Mutating a minibinder against a ribbon-helix-helix antitoxin

Our target was a ribbon-helix-helix domain protein from Oscillospiraceae, the antitoxin component of a toxin-antitoxin system.

The target sequence: MRGNLNDNQAKIDNADKAVRAALERKRKIIMQSKQIAYDMLAELYGKDGQELVDAVTAEHGLIQKFTDSGMSYADIEGLVDSSADKYGKQMSFTESNNSYSE

The starting minibinder, 68 residues long: SRRKRLLKLKLIIFLIGFLPFLQRLEEEDEGIENLSEEELERVLADDAMIEAMQKSISKMFKKYKKED

Predicted complex (target, then binder):
Amino acid sequence: MRGNLNDNQAKIDNADKAVRAALERKRKIIMQSKQIAYDMLAELYGKDGQELVDAVTAEHGLIQKFTDSGMSYADIEGLVDSSADKYGKQMSFTESNNSYSE
Amino acid sequence: SRRKRLLKLKLIIFLIGFLPFLQRLEEEDEGIENLSEEELERVLADDAMIEAMQKSISKMFKKYKKED
């Protein structure tokens, strides 16, 4: 049964290689996604550097509360779309300025 | 236009949530030297979820850029 120790070590080495490859792939995907998201935010806010970081940090708490309540990003998207429809429909009886742009 | 402003707001909300989500996933993997089979499956599933979310955000961004 002497060969079992060498076979077990080879299986352990292959599993470790697969783990390292999976973690490296994930790290690369995350890094690329962060850069893309940052560039989109910079364009949307018209800011970069510390000004962008400050703006994003100030709004992070609101998004965290939604996700902590168990909402997915798809659920949040649905709320935004529904709110837009609701505000657009409710303006008809108010002749003063609404707090939401119409 | 109102539609463009709503698309912009929707993108901002998703992007502001997306970055901390990515950071949390990265922190969960910090210091891992040996993944169980269960943890490896989670890492691979995370890749698919990140890619799907990125595709959805990119699609919304393209729609925003085209809106008048």
């Amino acid at each position: 049964m002497r060969g079992n120790l060498n076979d077990n070590q080879a299986k352990i080495d292959n599993a470790d290689k697969a783990v390292r490859a999976a973690l490296e792939r994930k790290r690369k995907i995350i890094m690329q996604s962060k850069q893309i998201a940052y560039d989109m935010l910079a364009e949307l806010y018209g800011k970069d550097g510390q000004e962008l970081v400050d703006a994003v940090t100030a709004e992070h708490g609101l998004i965290q509360k939604f996700t902590d309540s168990g909402m997915s990003y798809a659920d949040i998207e649905g709320l935004v779309d529904s709110s837009a429809d609701k505000y657009g429909k409710q303006m008809s009886f108010t002749e003063s300025n609404n707090s939401y742009s119409e | 236009s109102r539609r463009k402003r709503l698309l912009k707001l929707k993108l901002i909300i998703f992007l502001i949530g997306f970055l901390p989500f990515l950071q949390r996933l990265e922190e969960e993997d910090e210091g891992i030297e040996n993944l169980s089979e269960e943890e490896l499956e989670r890492v691979l599933a995370d890749d698919a979820m990140i890619e799907a979310m990125q595709k959805s955000i990119s699609k919304m961004f393209k729609k925003y850029k085209k809106e008048d």

Nobody measured binding here; every structure and every outcome was a computed prediction.

The first candidate carried L35F and S58M. The binder's L35, in the loop between its two helices, rested on target V19 and L23, while S58, in helix 2, grazed target M40. For predicted binding, the pair was inconsequential. F35 kept the same partners and M58 made only glancing contact, so the extra bulk apparently found little use.

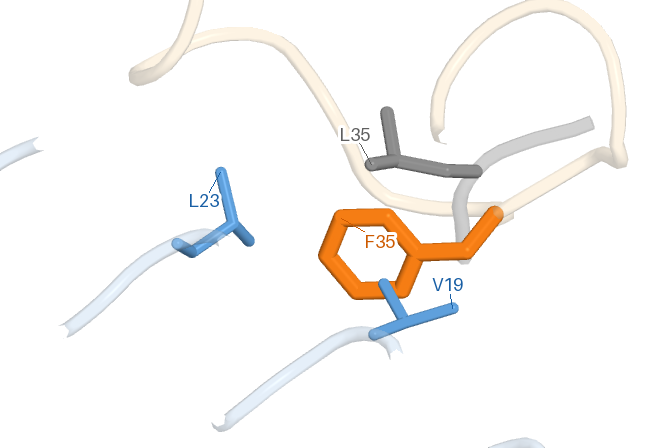
L35F beside target V19 and L23, with the old binder laid onto the new pose, the old side chain gray, the new one orange and target residues blue. The close-ups each come from a single predicted structure, whose polar contacts are dashed; some don't hold up in repeat predictions, and the text doesn't count them.

Next came L19V and D46E. In helix 1, L19 lay against target K34 and A37; in helix 2, D46 formed a salt bridge with target K26. Between this candidate and the running best, still the starting design, the better predicted binder was the running best. E46 kept the bridge, but V19 hardly reached A37. Lost packing might explain the result, though neither mutation was tried alone.

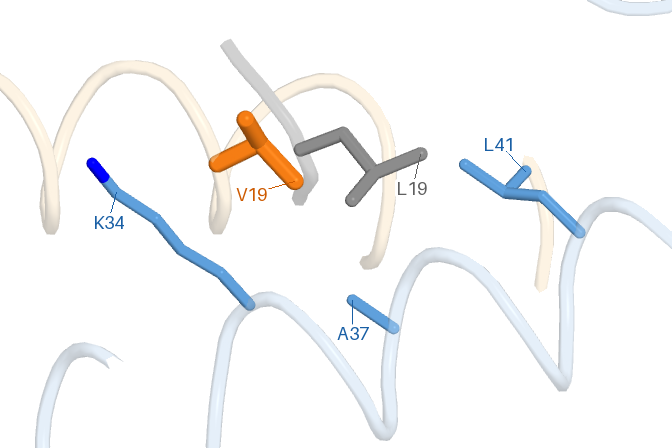
L19V with target K34, A37 and L41.

Then came N34R, at a loop position with no steady target contact, and L40I, where helix 2 met target V19. Put simply, the binder was predicted to stick about as before. R34 only brushed V19, and I40 seemed to do the same hydrophobic job as leucine.

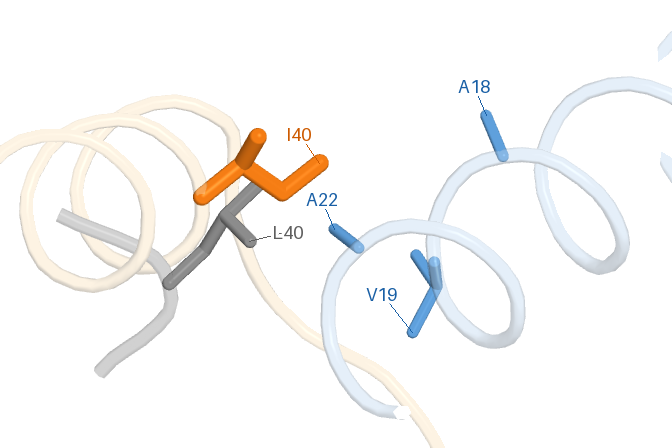
L40I with target A18, V19 and A22.

The fourth candidate paired L35F with D47I. L35 touched target V19 and L23, and D47, in helix 2, bridged to target R25 while leaning on K26 and I29. The predicted effect on binding was beneficial, and this became the running best. F35 now also reached target D16 and R20, while I47 lay against R25 and K26 without a salt bridge. Arginine and lysine have long carbon stems, so broader nonpolar packing by the pair may have outweighed the lost charge attraction.

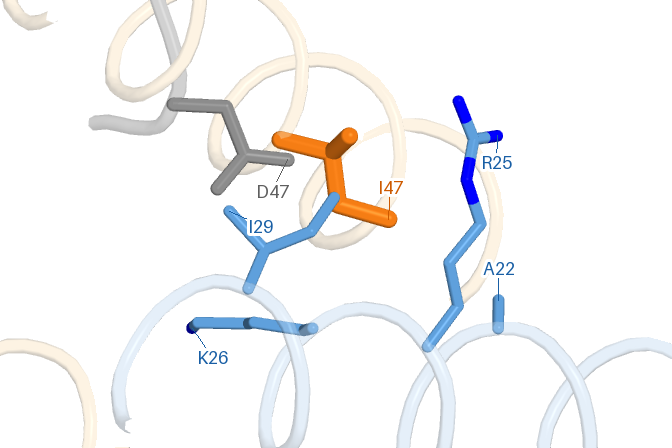
D47I with target A22, R25, K26 and I29.

On that background came L6R and P20Y, both in helix 1. L6 had no steady partner, and P20 skimmed target H60. Of the two designs, neither emerged as the better predicted binder. R6 only grazed target D81, A84 and D85. Y20 made a hydrogen bond to H60, but the binder's Q23 lost one to target K34, so gains and losses may have cancelled.

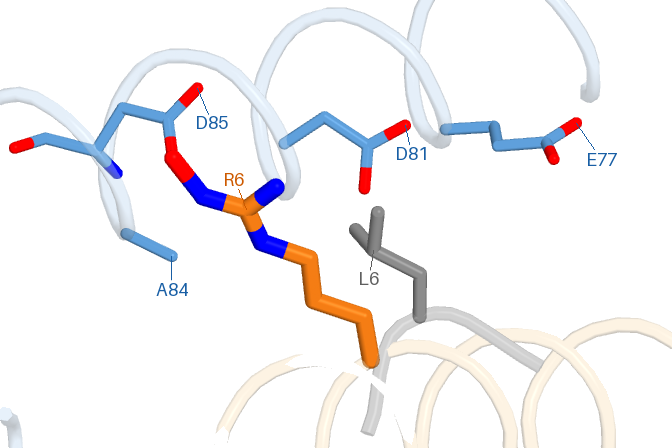
L6R with target E77, D81, A84 and D85.

Also in helix 1 were L9N and L11E. L9 lightly touched target I76 and V80, and L11 sat against target L44. In short, this binder was expected to stick less tightly. N9 barely met V80, E11 had no steady contact, and the binder's F61 also lost L44. Polar side chains probably suited these greasy surfaces poorly.

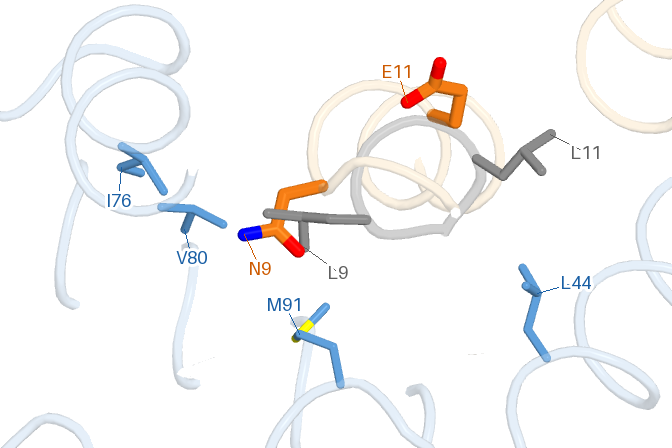
L9N and L11E with target L44, I76, V80 and M91.

The seventh candidate combined F35E and F61W. The loop's F35 covered target D16, V19, R20 and L23, and F61, in helix 2, covered target M40, E43 and L44. For modelled binding, the changes mattered little. W61 kept the same partners, as another aromatic might. E35 retained only V19 and the like-charged D16, which suggested a tolerant loop position.

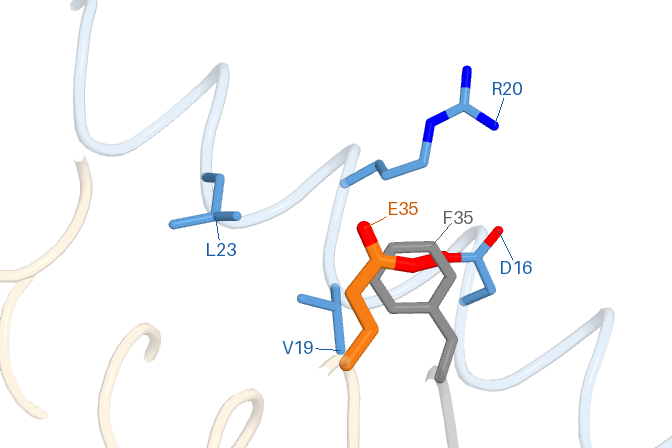
F35E with target D16, V19, R20 and L23.

L11M and Y64Q changed one residue on each binder helix, both touching target L44. Of the candidate and the running best, the predictions favored the running best. M11 still reached L44, but Q64 made no steady contact, and the binder's F61 slipped off L44 too. Uncovering that leucine was a plausible cause.

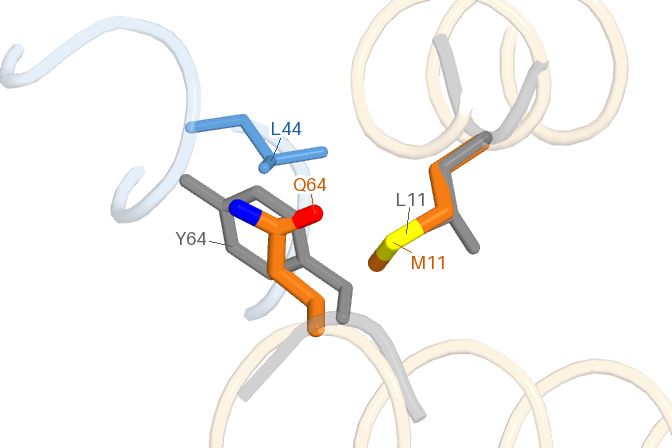
L11M and Y64Q with target L44.

Next, K10L came with D46E. The binder's K10, in helix 1, formed a salt bridge with target E77, as its D46 did with target K26. Simply put, the predicted grip stayed about the same. L10 still lay against E77, and E46 preserved its bridge, so the charge at position 10 appeared dispensable.

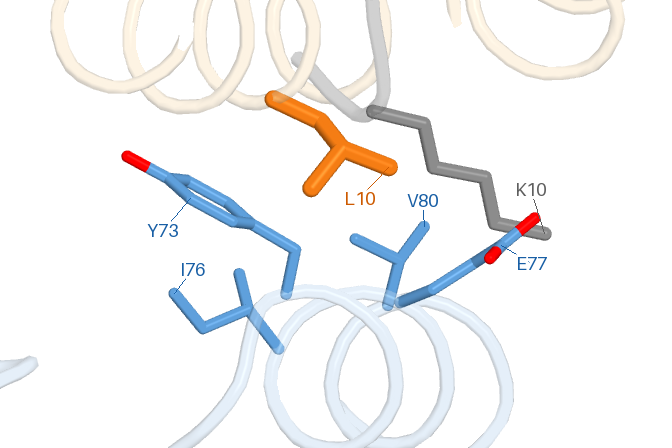
K10L with target Y73, I76, E77 and V80.

L25M and E26A lay late in helix 1. The backbone of L25 hydrogen-bonded to target K26, while the binder's E26 touched target I30 and bridged to K34. For computed binding, this pair was of little consequence. M25 kept the backbone bond and added packing, and A26 still met I30. A new bridge from binder E28 to target K26 may have offset the one lost.

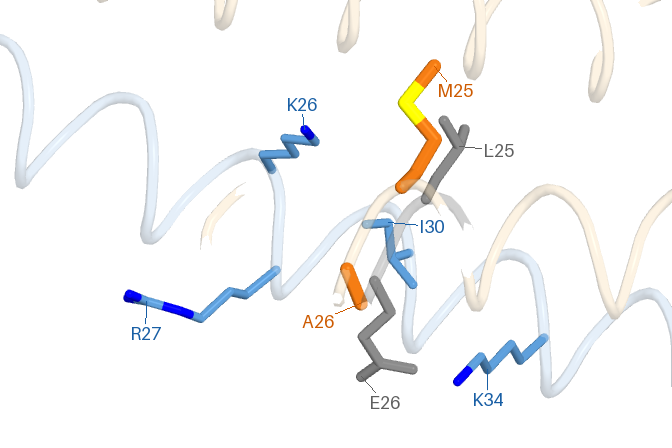
L25M and E26A with target K26, R27, I30 and K34.

The eleventh candidate carried F61V and Y64G, near the end of helix 2. F61 contacted target M40, E43 and L44, and Y64 shared L44. The better binder of the two, by prediction, was the running best. V61 reached only M40, G64 had no steady contact, and binder K65 lost its bridge to E43. These smaller residues probably could not cover the patch.

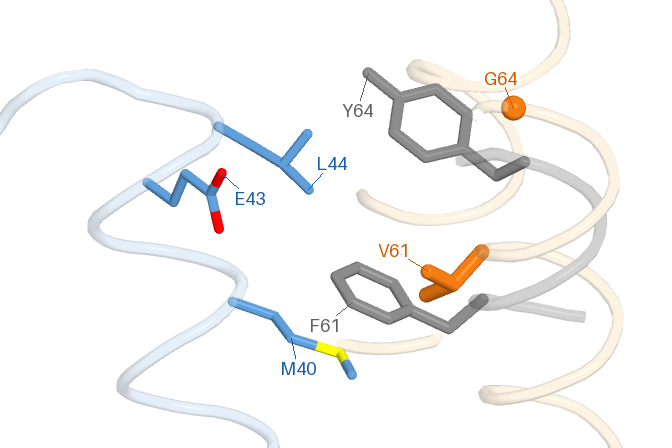
F61V and Y64G with target M40, E43 and L44.

Then came L9I and V43F. L9 grazed target I76 and V80, and V43, in helix 2, nestled against target A22, L23 and K26. In plain terms, the binder was expected to hold much as before. I9 hardly touched V80, and F43 exchanged K26 for target V19, apparently shifting the packing without improving it.

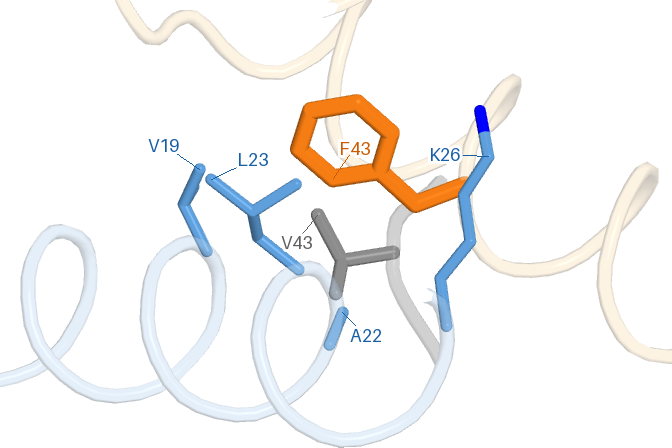
V43F with target V19, A22, L23 and K26.

G17E and P20Y altered the middle of helix 1, where G17 had no steady partner and P20 just reached target H60. For predicted binding, the pair was beneficial, and it joined the running best. E17 settled against target I63 and Y73, and Y20 against H60, although binder K10 lost its bridge to target E77. Replacing glycine and proline may also have steadied the helix. P20Y had brought no gain alongside L6R, so its value may have depended on its company.

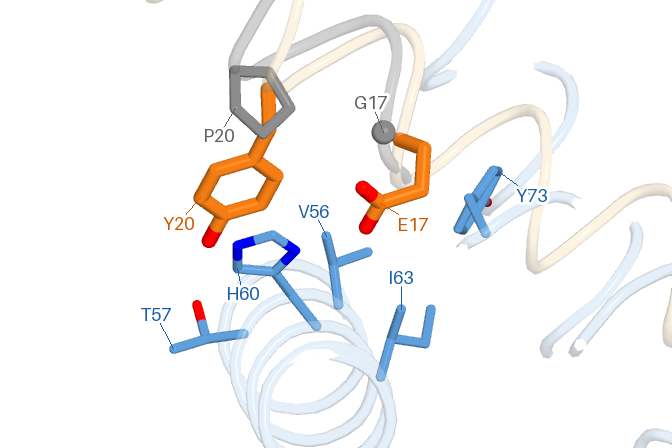
G17E and P20Y with target V56, T57, H60, I63 and Y73.

The next candidate carried L6R and F35L. By now binder L6 rested on target A84, and F35 still spanned target D16, V19, R20 and L23. Neither this candidate nor the running best stood out as the better predicted binder. R6 had no steady contact and L35 let go of L23, suggesting that both lost contacts were peripheral.

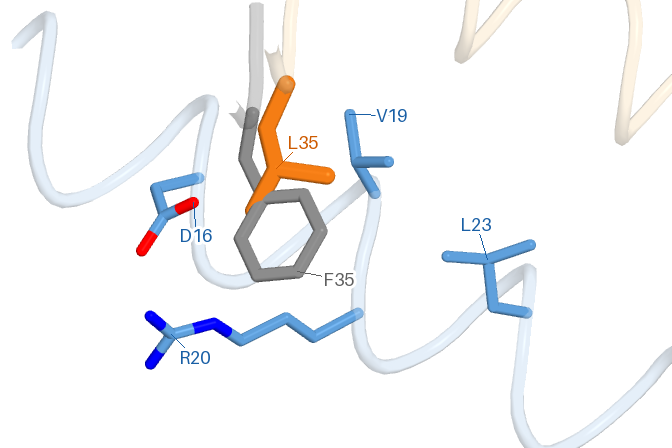
F35L with target D16, V19, R20 and L23.

L40F and V43F put two rings on helix 2. L40 touched target A18 and V19, and V43 touched target A22, L23 and K26. Put simply, the modelled hold was about unchanged. Both rings met V19 and A22, but binder L25 and D29 lost packing against target K26, and binder I32 against target L23. It looked like an even trade.

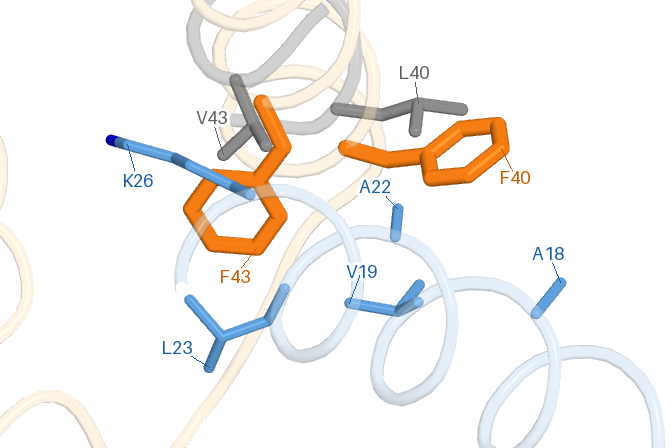
V43F and L40F with target A18, V19, A22, L23 and K26.

Another candidate joined L9V to F35L. L9 only brushed target V80, while F35 lay across target D16, V19, R20 and L23. For binding, the pair was predicted to be beneficial, and it became the running best. V9 fitted against target E77, V80 and F93, and L35 again gave up L23. Binder R2 and L6 gained contacts with target D81, and binder K8 with target T94. The shorter valine perhaps let helix 1 sit closer, although it was never tried alone.

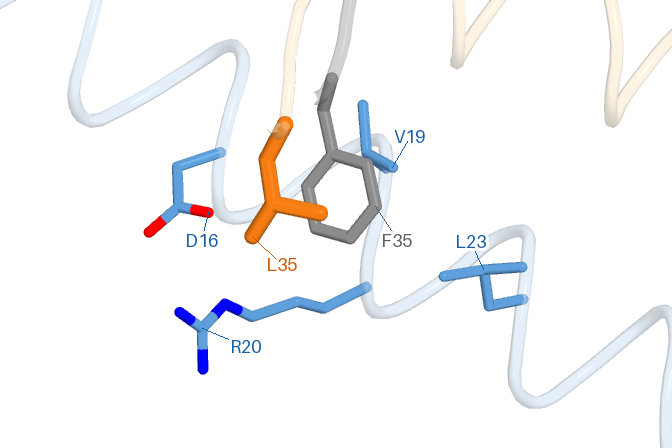
F35L with target D16, V19, R20 and L23.

That candidate was the best overall, predicted to be far better than the start, with a confidently modelled interface. It carried L9V, G17E, P20Y and D47I, with position 35 back at leucine.

The final sequence: SRRKRLLKVKLIIFLIEFLYFLQRLEEEDEGIENLSEEELERVLADIAMIEAMQKSISKMFKKYKKED

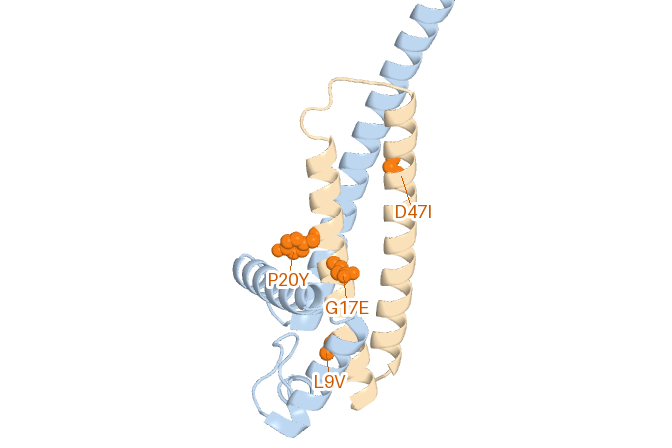
The whole final complex, with the target pale blue, the binder pale orange and side chains that differ from the start as orange spheres.

So what did this target want? The predictions favored a long hydrophobic face across both binder helices. On helix 1, I12, I13, L15, I16 and L22 supplied packing, though none was varied. The better designs added a compact V9 near target V80 and F93, E17 with Y20 against target Y73 and H60, and a nonpolar I47 along target R25 and K26. Each arrived in a pair, so their separate contributions remained uncertain.

The predictions also favored keeping target L44 covered, with a hydrophobic residue at binder position 11 and aromatics at 61 and 64, and retaining leucine at 19. Either acid at binder position 46 maintained the bridge to target K26, and loop position 35 was forgiving. Extra bulk at binder positions 40 and 43 brought no predicted gain. The changes to avoid were those in the pairs with weaker predicted binding: shortening binder L19, making positions 9 and 11 polar, and putting small or polar residues around target L44.